A minibinder for a Syntrophoarchaeum ribonucleoprotein domain

The binder covers a mostly helical surface, where a helix near the start of the target chain lies beside a stretch near its end. Nonpolar and aromatic side chains are exposed there among several lysines and arginines. The target is a pre-mRNA processing ribonucleoprotein, binding domain-containing protein from Syntrophoarchaeum, possibly just one domain of it.

Target sequence: MKKPDQKLRDTSIKLVKERLASMREDDEQLIEAVRTLEFLDEAINVFSLHIQDFNLSKGPEDVGKQLNLSLDELKNSRVKIVEFLNHETGRLVPNLTQLAGPLIAARLIFAAGGICNLAKMPSSRIQVLGAKKSLFKHLKKATPPPKYGIIFQHPLINTVPINKRGKIARILAGKLAIAVRVDYYSKGTKREDLLAELNRQLVRLGEKVLTDDTRDRPKDFEFSL

The starting design is a 93-residue minibinder that meets this surface with three helices: GDDDDDDEEEEEEIKKIVKKFIKALAKLIDLLIEYIENEGKGDNSELKKEIKEAYSEVKKLFIELIVKGYDVEEFEESYMLPQVFTDEIIGVN

The predicted pose of the binder on its target:
């Protein structure tokens, strides 16, 4: 018969393994959904450009109508993926999502290869996570531009002058690192003090605070395009 | 702001939280061992209440360390093992 302290340890190790396996399934669904979103964004862009060329070339009207219907179906599929990502990030990483918004949170998880991996990253890695390497043609220039990670898509950063972005990005990355670690080590408990602390630091810089309007991507900007 | 020179004071506060965390964790582990020893030996509702209170204190202190930027990696296993066992006890629904 096992002693009580050995039974505690053995049972706890078994439960940790089961919890990690369940988390891996959630990660795989999120990662695949982000991959699909990126595929749909590229497909929608290519389709839109091709339809534009088709219309300029005075292509047959009935074929053009069918191409537009296909584009609408791709956009509808994108809406479904975004709805899934909004729901799952709120469920799995409520604190990360509170600060980053659902799409940036999902893309950070994708780029890290999972929630556990993201939670164990230092903030300096999160700041540059998902930065694209220069293409071959770009490497022939004297100096490549500074890397722009996924978090630079955040409204707190993309709405300010370039000279302010670095300091705000470091602060945001620091708070995102804490938020995802809280999510990883606690079972989905949303903490308002994390948002309050980010906003306190933004006020000290004389910057706008994160609110529901600034946390969600502005739909007006998306429609303007 | 300009009072960022109080880094030594913040480090002392973190050390106090670490000491409280280790003490709270030891208490939780002792209660969990007692739970296993008394499993099936009558009413353990008071013991479960003590476990829930100790669990809440351990979680509070661990998350407080995370929020203050402390690297909790050295405590990850020590935190996770008793926490998942406790979750099984109090989260059976």
């Amino acid at each position: 018969m096992k002693k009580p302290d050995q039974k505690l340890r053995d049972t706890s190790i078994k439960l940790v393994k089961e919890r990690l396996a369940s988390m891996r399934e959630d990660d795989e669904q999120l990662i695949e959904a982000v991959r699909t979103l990126e595929f749909l964004d590229e497909a929608i862009n290519v389709f839109s450009l091709h339809i534009q060329d088709f219309n300029l070339s005075k292509g047959p009207e009935d074929v053009g109508k069918q191409l537009n219907l296909s584009l609408d179906e791709l956009k509808n599929s994108r809406v479904k993926i975004v709805e899934f990502l909004n729901h799952e990030t709120g469920r799995l990483v409520p604190n990360l999502t509170q600060l980053a918004g659902p799409l940036i949170a999902a893309r950070l998880i994708f780029a890290a290869g999972g929630i556990c991996n993201l939670a164990k990253m230092p903030s300096s890695r999160i700041q540059v996570l998902g930065a694209k390497k220069s293409l071959f043609k770009h490497l022939k220039k004297a100096t490549p531009p500074p890397k722009y990670g996924i978090i630079f898509q955040h409204p707190l950063i993309n709405t300010v002058p370039i000279n302010k972005r670095g300091k705000i990005a470091r602060i945001l990355a620091g708070k995102l690192a804490i938020a995802v670690r809280v999510d990883y080590y606690s079972k989905g408990t949303k903490r308002e003090d994390l948002l309050a602390e980010l906003n306190r630091q933004l006020v000290r810089l004389g910057e706008k605070v994160l609110t529901d309007d600034t946390r969600d991507r502005p739909k007006d900007f998306e429609f303007s395009l | 702001g300009d009072d960022d020179d109080d880094d030594e004071e913040e480090e002392e506060e973190i050390k106090k939280i670490v000491k409280k965390f280790i003490k709270a964790l030891a208490k939780l582990i002792d209660l969990l061992i007692e739970y296993i020893e008394n499993e099936g030996k009558g009413d353990n509702s008071e013991l479960k209440k003590e476990i829930k209170e100790a669990y809440s204190e351990v979680k509070k202190l661990f998350i407080e360390l995370i929020v203050k930027g402390y690297d909790v990696e050295e405590f990850e296993e020590s935190y996770m093992l008793p926490q998942v066992f406790t979750d099984e006890i109090i989260g059976v629904n």

All structures and effects described here are computed predictions and may differ from real binding. Each variant mutates the running best, initially this design, and its mutations are kept only if it takes that place.

The first variant combines L32Q and K60E. In the binder's first helix, Leu32 rests against target Leu8; in its second, Lys60 has no steady partner. Under these mutations, the interface is predicted to become much stronger, and both are kept. Gln32 still meets Leu8, while Glu60 forms a salt bridge with target Arg191. An acid plausibly suits this basic neighborhood better than a lysine, although either mutation could supply the gain.

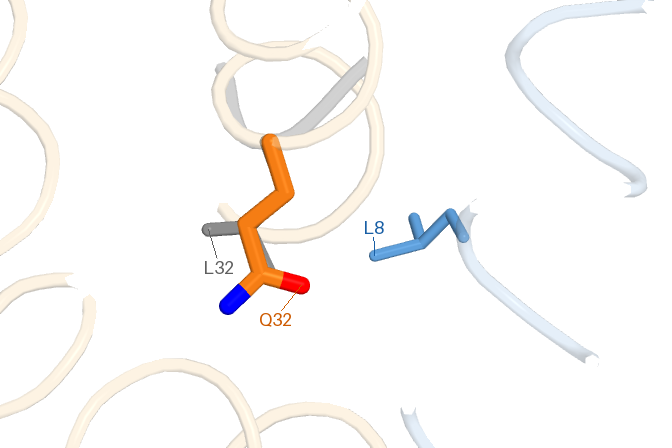
L32Q beside target Leu8, with the old side chain gray, the new one orange and the target blue. In every panel, a dashed line is a polar contact in that particular model; the description keeps to bonds found in a majority of the models.

Next come Q32K, E39Y and E60W. Gln32 touches target Leu8, while loop residue Glu39 and Glu60 pair with target Lys7 and Arg191. With these in place, the binder is expected to fall far short of the running best, and no reliable bound arrangement emerges. Removing two acids while adding a lysine probably suits the positive surface poorly.

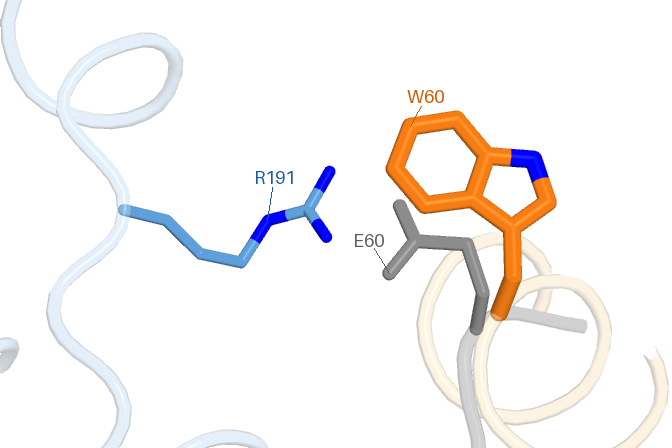
E60W near target Arg191.

Q32L restores the leucine facing target Leu8, and F62M replaces a ring lying against target Tyr185. The calculation suggests poorer binding. Leu32 keeps its contact, but Met62 only grazes Tyr185, and binder Tyr79 no longer packs there. Looser packing or the loss of glutamine could be responsible.

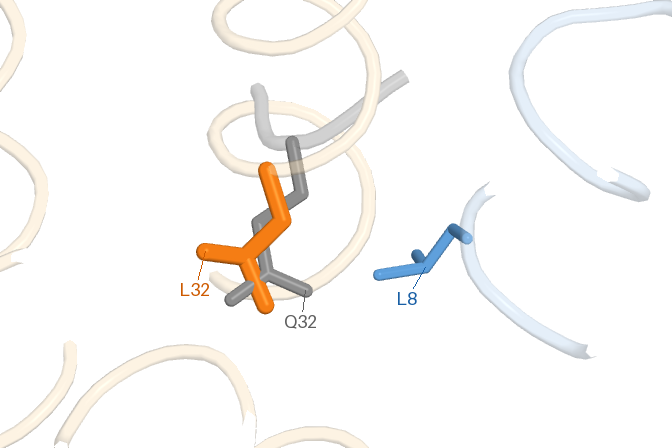
Q32L beside target Leu8.

Another variant carries I29T, I66Q and E88N. Ile29 brushes target Leu8, Ile66 lies against target Arg181 and Tyr185, and Glu88, in the third helix, touches target Leu15. Compared with the running best, it shows a large loss of predicted affinity and cannot be placed with confidence. A polar amide at position 66 may be a poor substitute for a nonpolar contact.

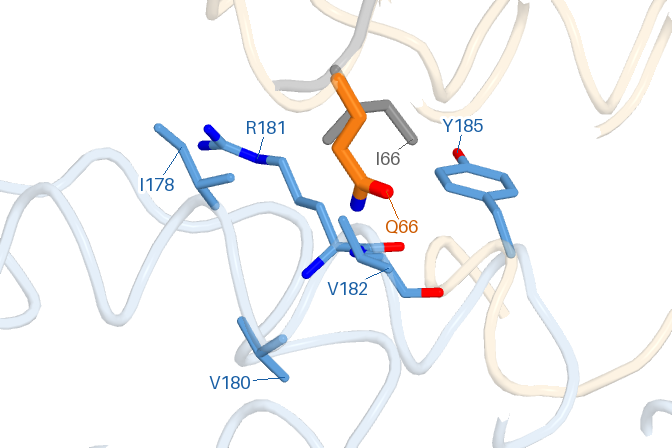
I66Q, laid onto the earlier design's pose, near target Arg181, Val182 and Tyr185.

Now consider I36T, Y79V and D87G. Ile36 contacts target Pro4, Lys7 and Leu8; Tyr79 leans on target Tyr185 and hydrogen bonds to its backbone; Asp87 pairs with target Arg19. The modelled interface becomes much weaker, and its geometry is uncertain. Added polarity, a missing ring and a helix-loosening glycine could all contribute.

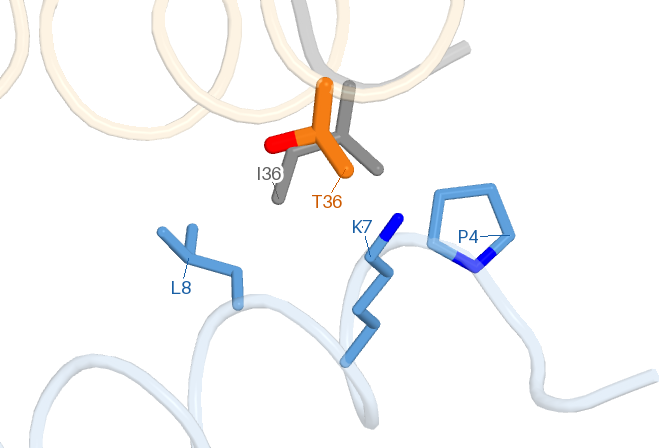
I36T among target Pro4, Lys7 and Leu8.

I29V, I33Y and F62A alter Ile29, at the edge of target Leu8, Ile33, against target Asp5 and Leu8, and Phe62, against target Tyr185. This binder is predicted to underperform the running best by a wide margin, with no dependable placement. Alanine probably leaves a gap beside Tyr185, and the larger residue at 33 may add strain.

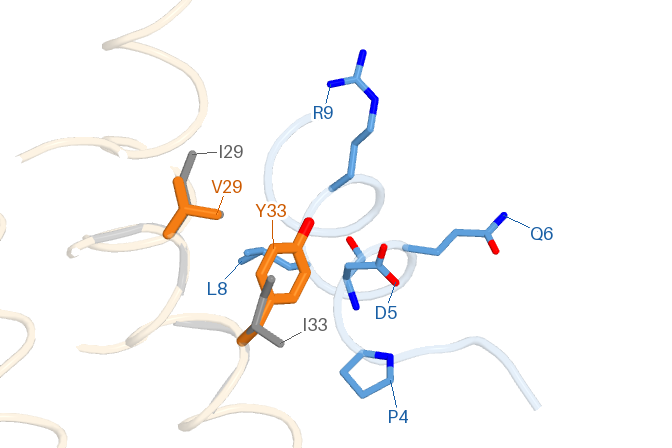
I33Y and I29V, laid onto the earlier design's pose, near target Pro4, Asp5 and Leu8.

M80P, V84A and T86V all fall in the third helix. Met80 skims target Val16, Val84 contacts target Leu15, Val16 and Arg19, and Thr86 has no steady partner. Modelling suggests far poorer binding and leaves the new contacts unresolved. Proline is the likeliest cause, since it lacks the backbone hydrogen that a helix needs for hydrogen bonding.

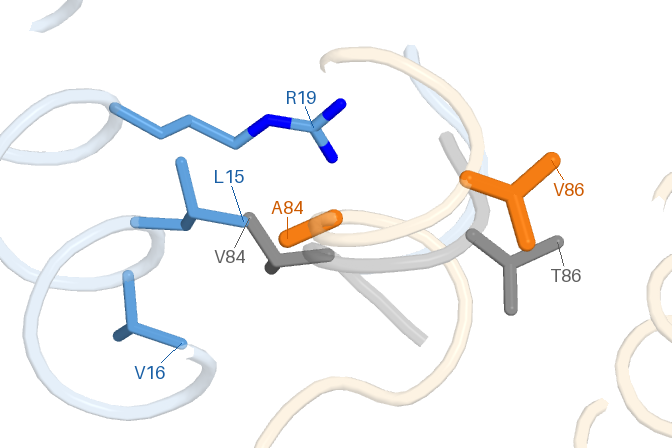
V84A and T86V near target Leu15, Val16 and Arg19.

E37S, E76K and E77N replace three glutamates. Glu37 touches target Pro4, Glu76 engages target Lys120, Tyr184 and Tyr185, and Glu77 pairs with target Arg9. Computed affinity drops sharply relative to the running best. Ser37 scarcely reaches Pro4, Lys76 and Asn77 hold no steady contacts, and the bridges to target Arg19 and Arg191 vanish too. Lost charge complementarity seems to unsettle the wider interface.

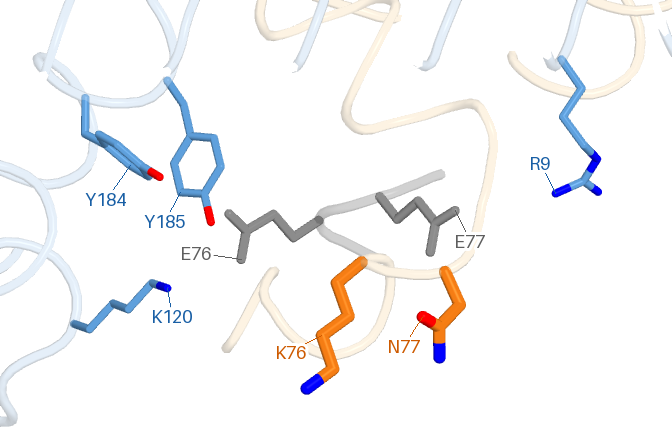
E76K and E77N near target Arg9, Lys120, Tyr184 and Tyr185.

The next mutations are V84A, F85Y and D87E. Val84 spans target Leu15, Val16 and Arg19, Phe85 covers target Leu8 and Thr11, and Asp87 pairs with Arg19. The interface is predicted to strengthen, and all three are carried forward. Ala84 touches only Leu15, Tyr85 keeps the ring's contacts, and Glu87 pairs with target Lys187. The longer acid may reach a better partner, though its effect is not isolated. Binder Glu60 meanwhile loses its bridge to target Arg191.

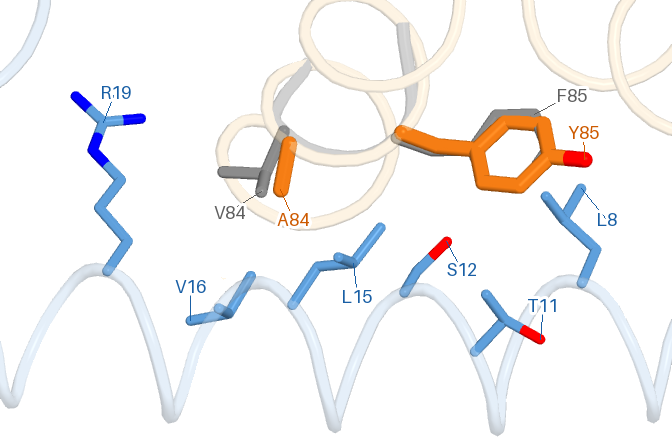
F85Y and V84A near target Leu8, Thr11, Leu15, Val16 and Arg19.

E73K and L81V change a glutamate paired with target Lys120 and a leucine lying across target Ser12, Ile13 and Val16. With both in place, the binder is expected to trail the running best badly. Lys73 finds no steady partner, and Val81 contacts only Ser12. Charge repulsion and reduced nonpolar coverage are both plausible causes.

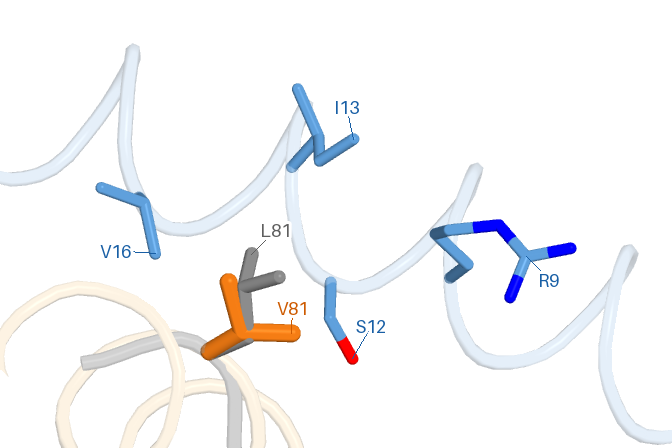
L81V near target Ser12, Ile13 and Val16.

I33Y, K59H and M80L follow. Ile33 touches target Asp5, Lys59 touches target Ser186, and Met80 spans target Val16 and Tyr185. The prediction points to poorer binding. Tyr33 adds contacts with target Pro4 and Leu8 and a hydrogen bond to Asp5, and His59 stays on Ser186. However, Leu80 misses Val16, and binder Glu73 loses its salt bridge to target Lys120. These losses may outweigh the additions.

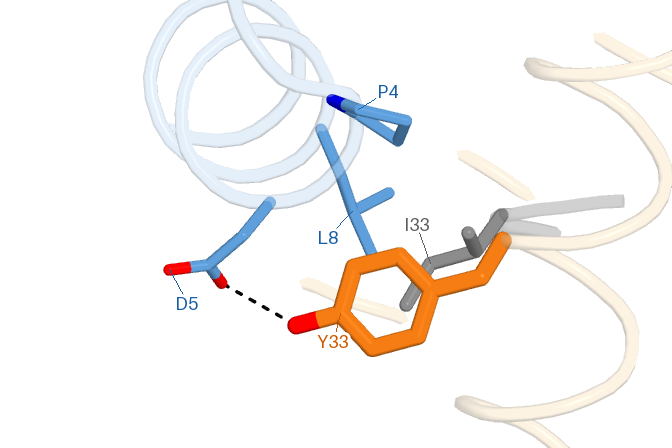
I33Y beside target Pro4, Asp5 and Leu8.

F62Q, Y79G and M80V act on three side chains around target Tyr185, with Met80 also reaching target Val16. Against the running best, the variant shows a large predicted loss of affinity and no trustworthy bound structure. Removing two rings and shortening the methionine probably dismantles the nonpolar seat for Tyr185.

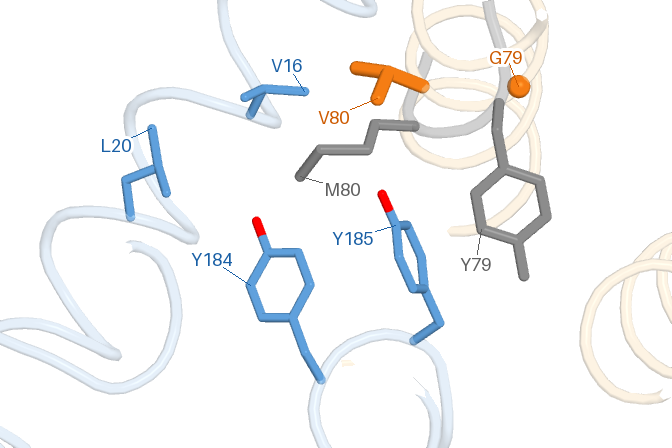
M80V and Y79G near target Val16, Leu20, Tyr184 and Tyr185.

Take next I36V, E88K and I90A. Ile36 sits against target Pro4, Lys7 and Leu8, Glu88 touches target Leu15, and Ile90 has no steady contact. Under these mutations, the modelled interface becomes stronger, and the variant is the new running best. Val36 and Lys88 keep their predecessors' partners and Ala90 gains none, so the contacts do not explain the improvement.

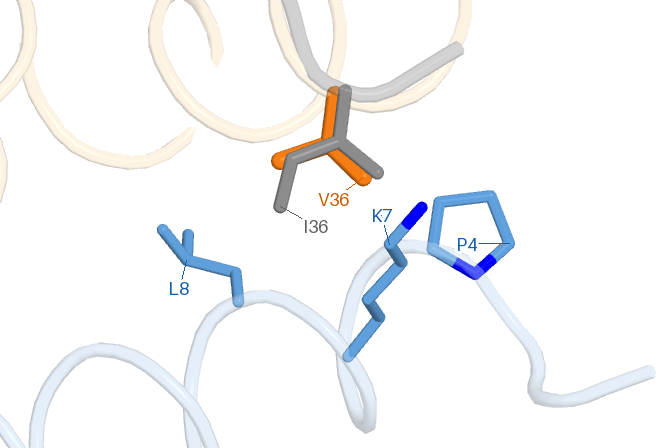
I36V among target Pro4, Lys7 and Leu8.

I33L, F62M and S78A change the isoleucine on target Asp5, the phenylalanine on target Tyr185 and a serine without a steady partner. This binder is predicted to roughly match the running best, which stays. Leu33 adds target Leu8, and Met62 holds Tyr185, while binder Met80 loses target Val16. Small gains and losses may cancel.

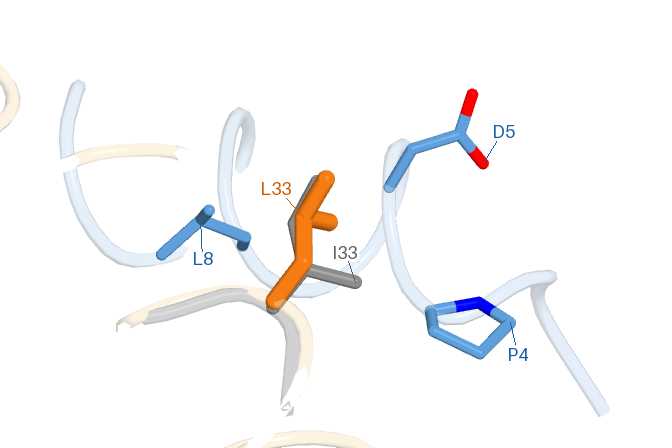
I33L beside target Pro4, Asp5 and Leu8.

I33L and F62M are then tried without S78A, at the same contacts with target Asp5 and Tyr185. The calculation suggests essentially unchanged binding. Leu33 and Met62 touch the same partners as in the preceding variant, so S78A appears to matter little. Methionine seems acceptable at 62 here, hinting that the earlier setback owed something to Q32L or to different surroundings.

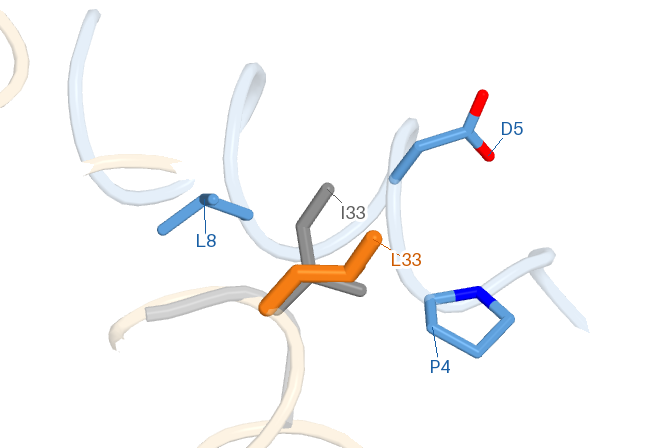
I33L with target Pro4, Asp5 and Leu8.

E37P, E77R and Y85F affect Glu37 on target Pro4, Glu77 paired with target Arg9, and Tyr85 over target Leu8 and Thr11. Relative to the running best, computed affinity falls. Pro37 and Phe85 retain their contacts, but Arg77 merely brushes target Ile13. The missing salt bridge is a likely cause, although the helical proline or lost hydroxyl may contribute.

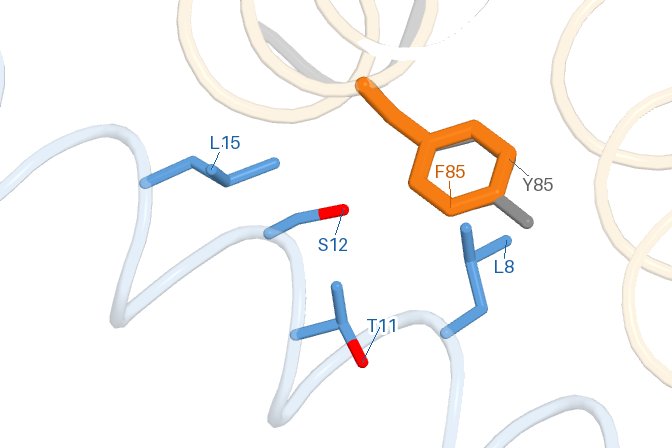
Y85F near target Leu8, Thr11, Ser12 and Leu15.

N44L, E60K and E73L alter Asn44 and Glu60, neither now in steady contact, and Glu73, which pairs with target Lys120. The interface is predicted to become neither appreciably stronger nor weaker. Leu44 and Lys60 find no steady partners, while Leu73 still lies against Lys120. Packing along the lysine's carbon chain may compensate for the charge pair.

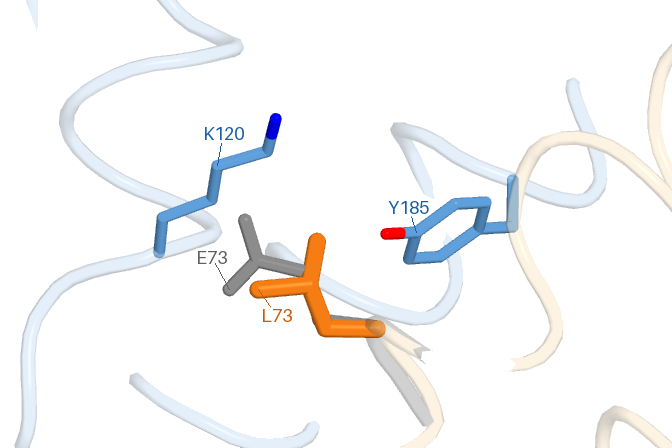
E73L near target Lys120 and Tyr185.

The best design overall carries L32Q, I36V, K60E, V84A, F85Y, D87E, E88K and I90A, and is predicted to bind far better than the start, with a confidently modelled interface.

Final sequence: GDDDDDDEEEEEEIKKIVKKFIKALAKLIDLQIEYVENEGKGDNSELKKEIKEAYSEVKELFIELIVKGYDVEEFEESYMLPQAYTEKIAGVN

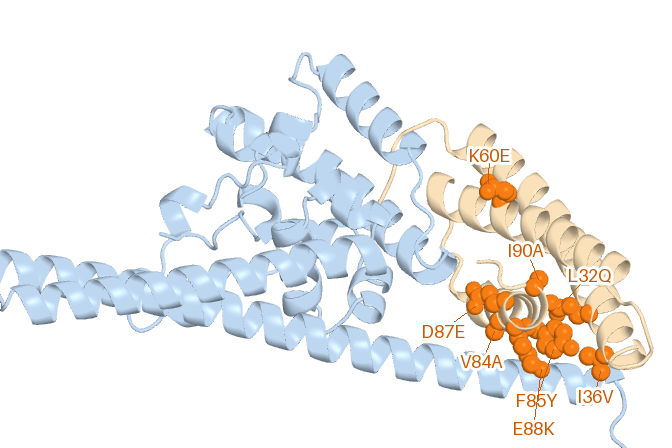
The final complex, with the target pale blue, the binder pale orange and side chains that differ from the start as orange spheres.

The predictions favor a binder that surrounds target Tyr185 with substantial nonpolar or aromatic side chains: phenylalanine or perhaps methionine at 62, isoleucine at 66, tyrosine at 79 and methionine at 80. Along the target's opening helix, they favor a compact nonpolar residue at binder position 36, isoleucine or leucine at 33, leucine at 81 and an aromatic ring at 85. Binder Gln32, Ala84 and Lys88 also fit there.

Around this core, the favored acids are binder Glu76, Glu77 and Glu87, facing target Lys120, Arg9 and Lys187; those at 60 and 73 appear replaceable in the final design. The predictions argue against positive charges at 73, 76 or 77, proline or glycine in the contacting helices, and small or polar replacements for the nonpolar residues around target Tyr185. Because the mutations come in groups, each preference remains an inference.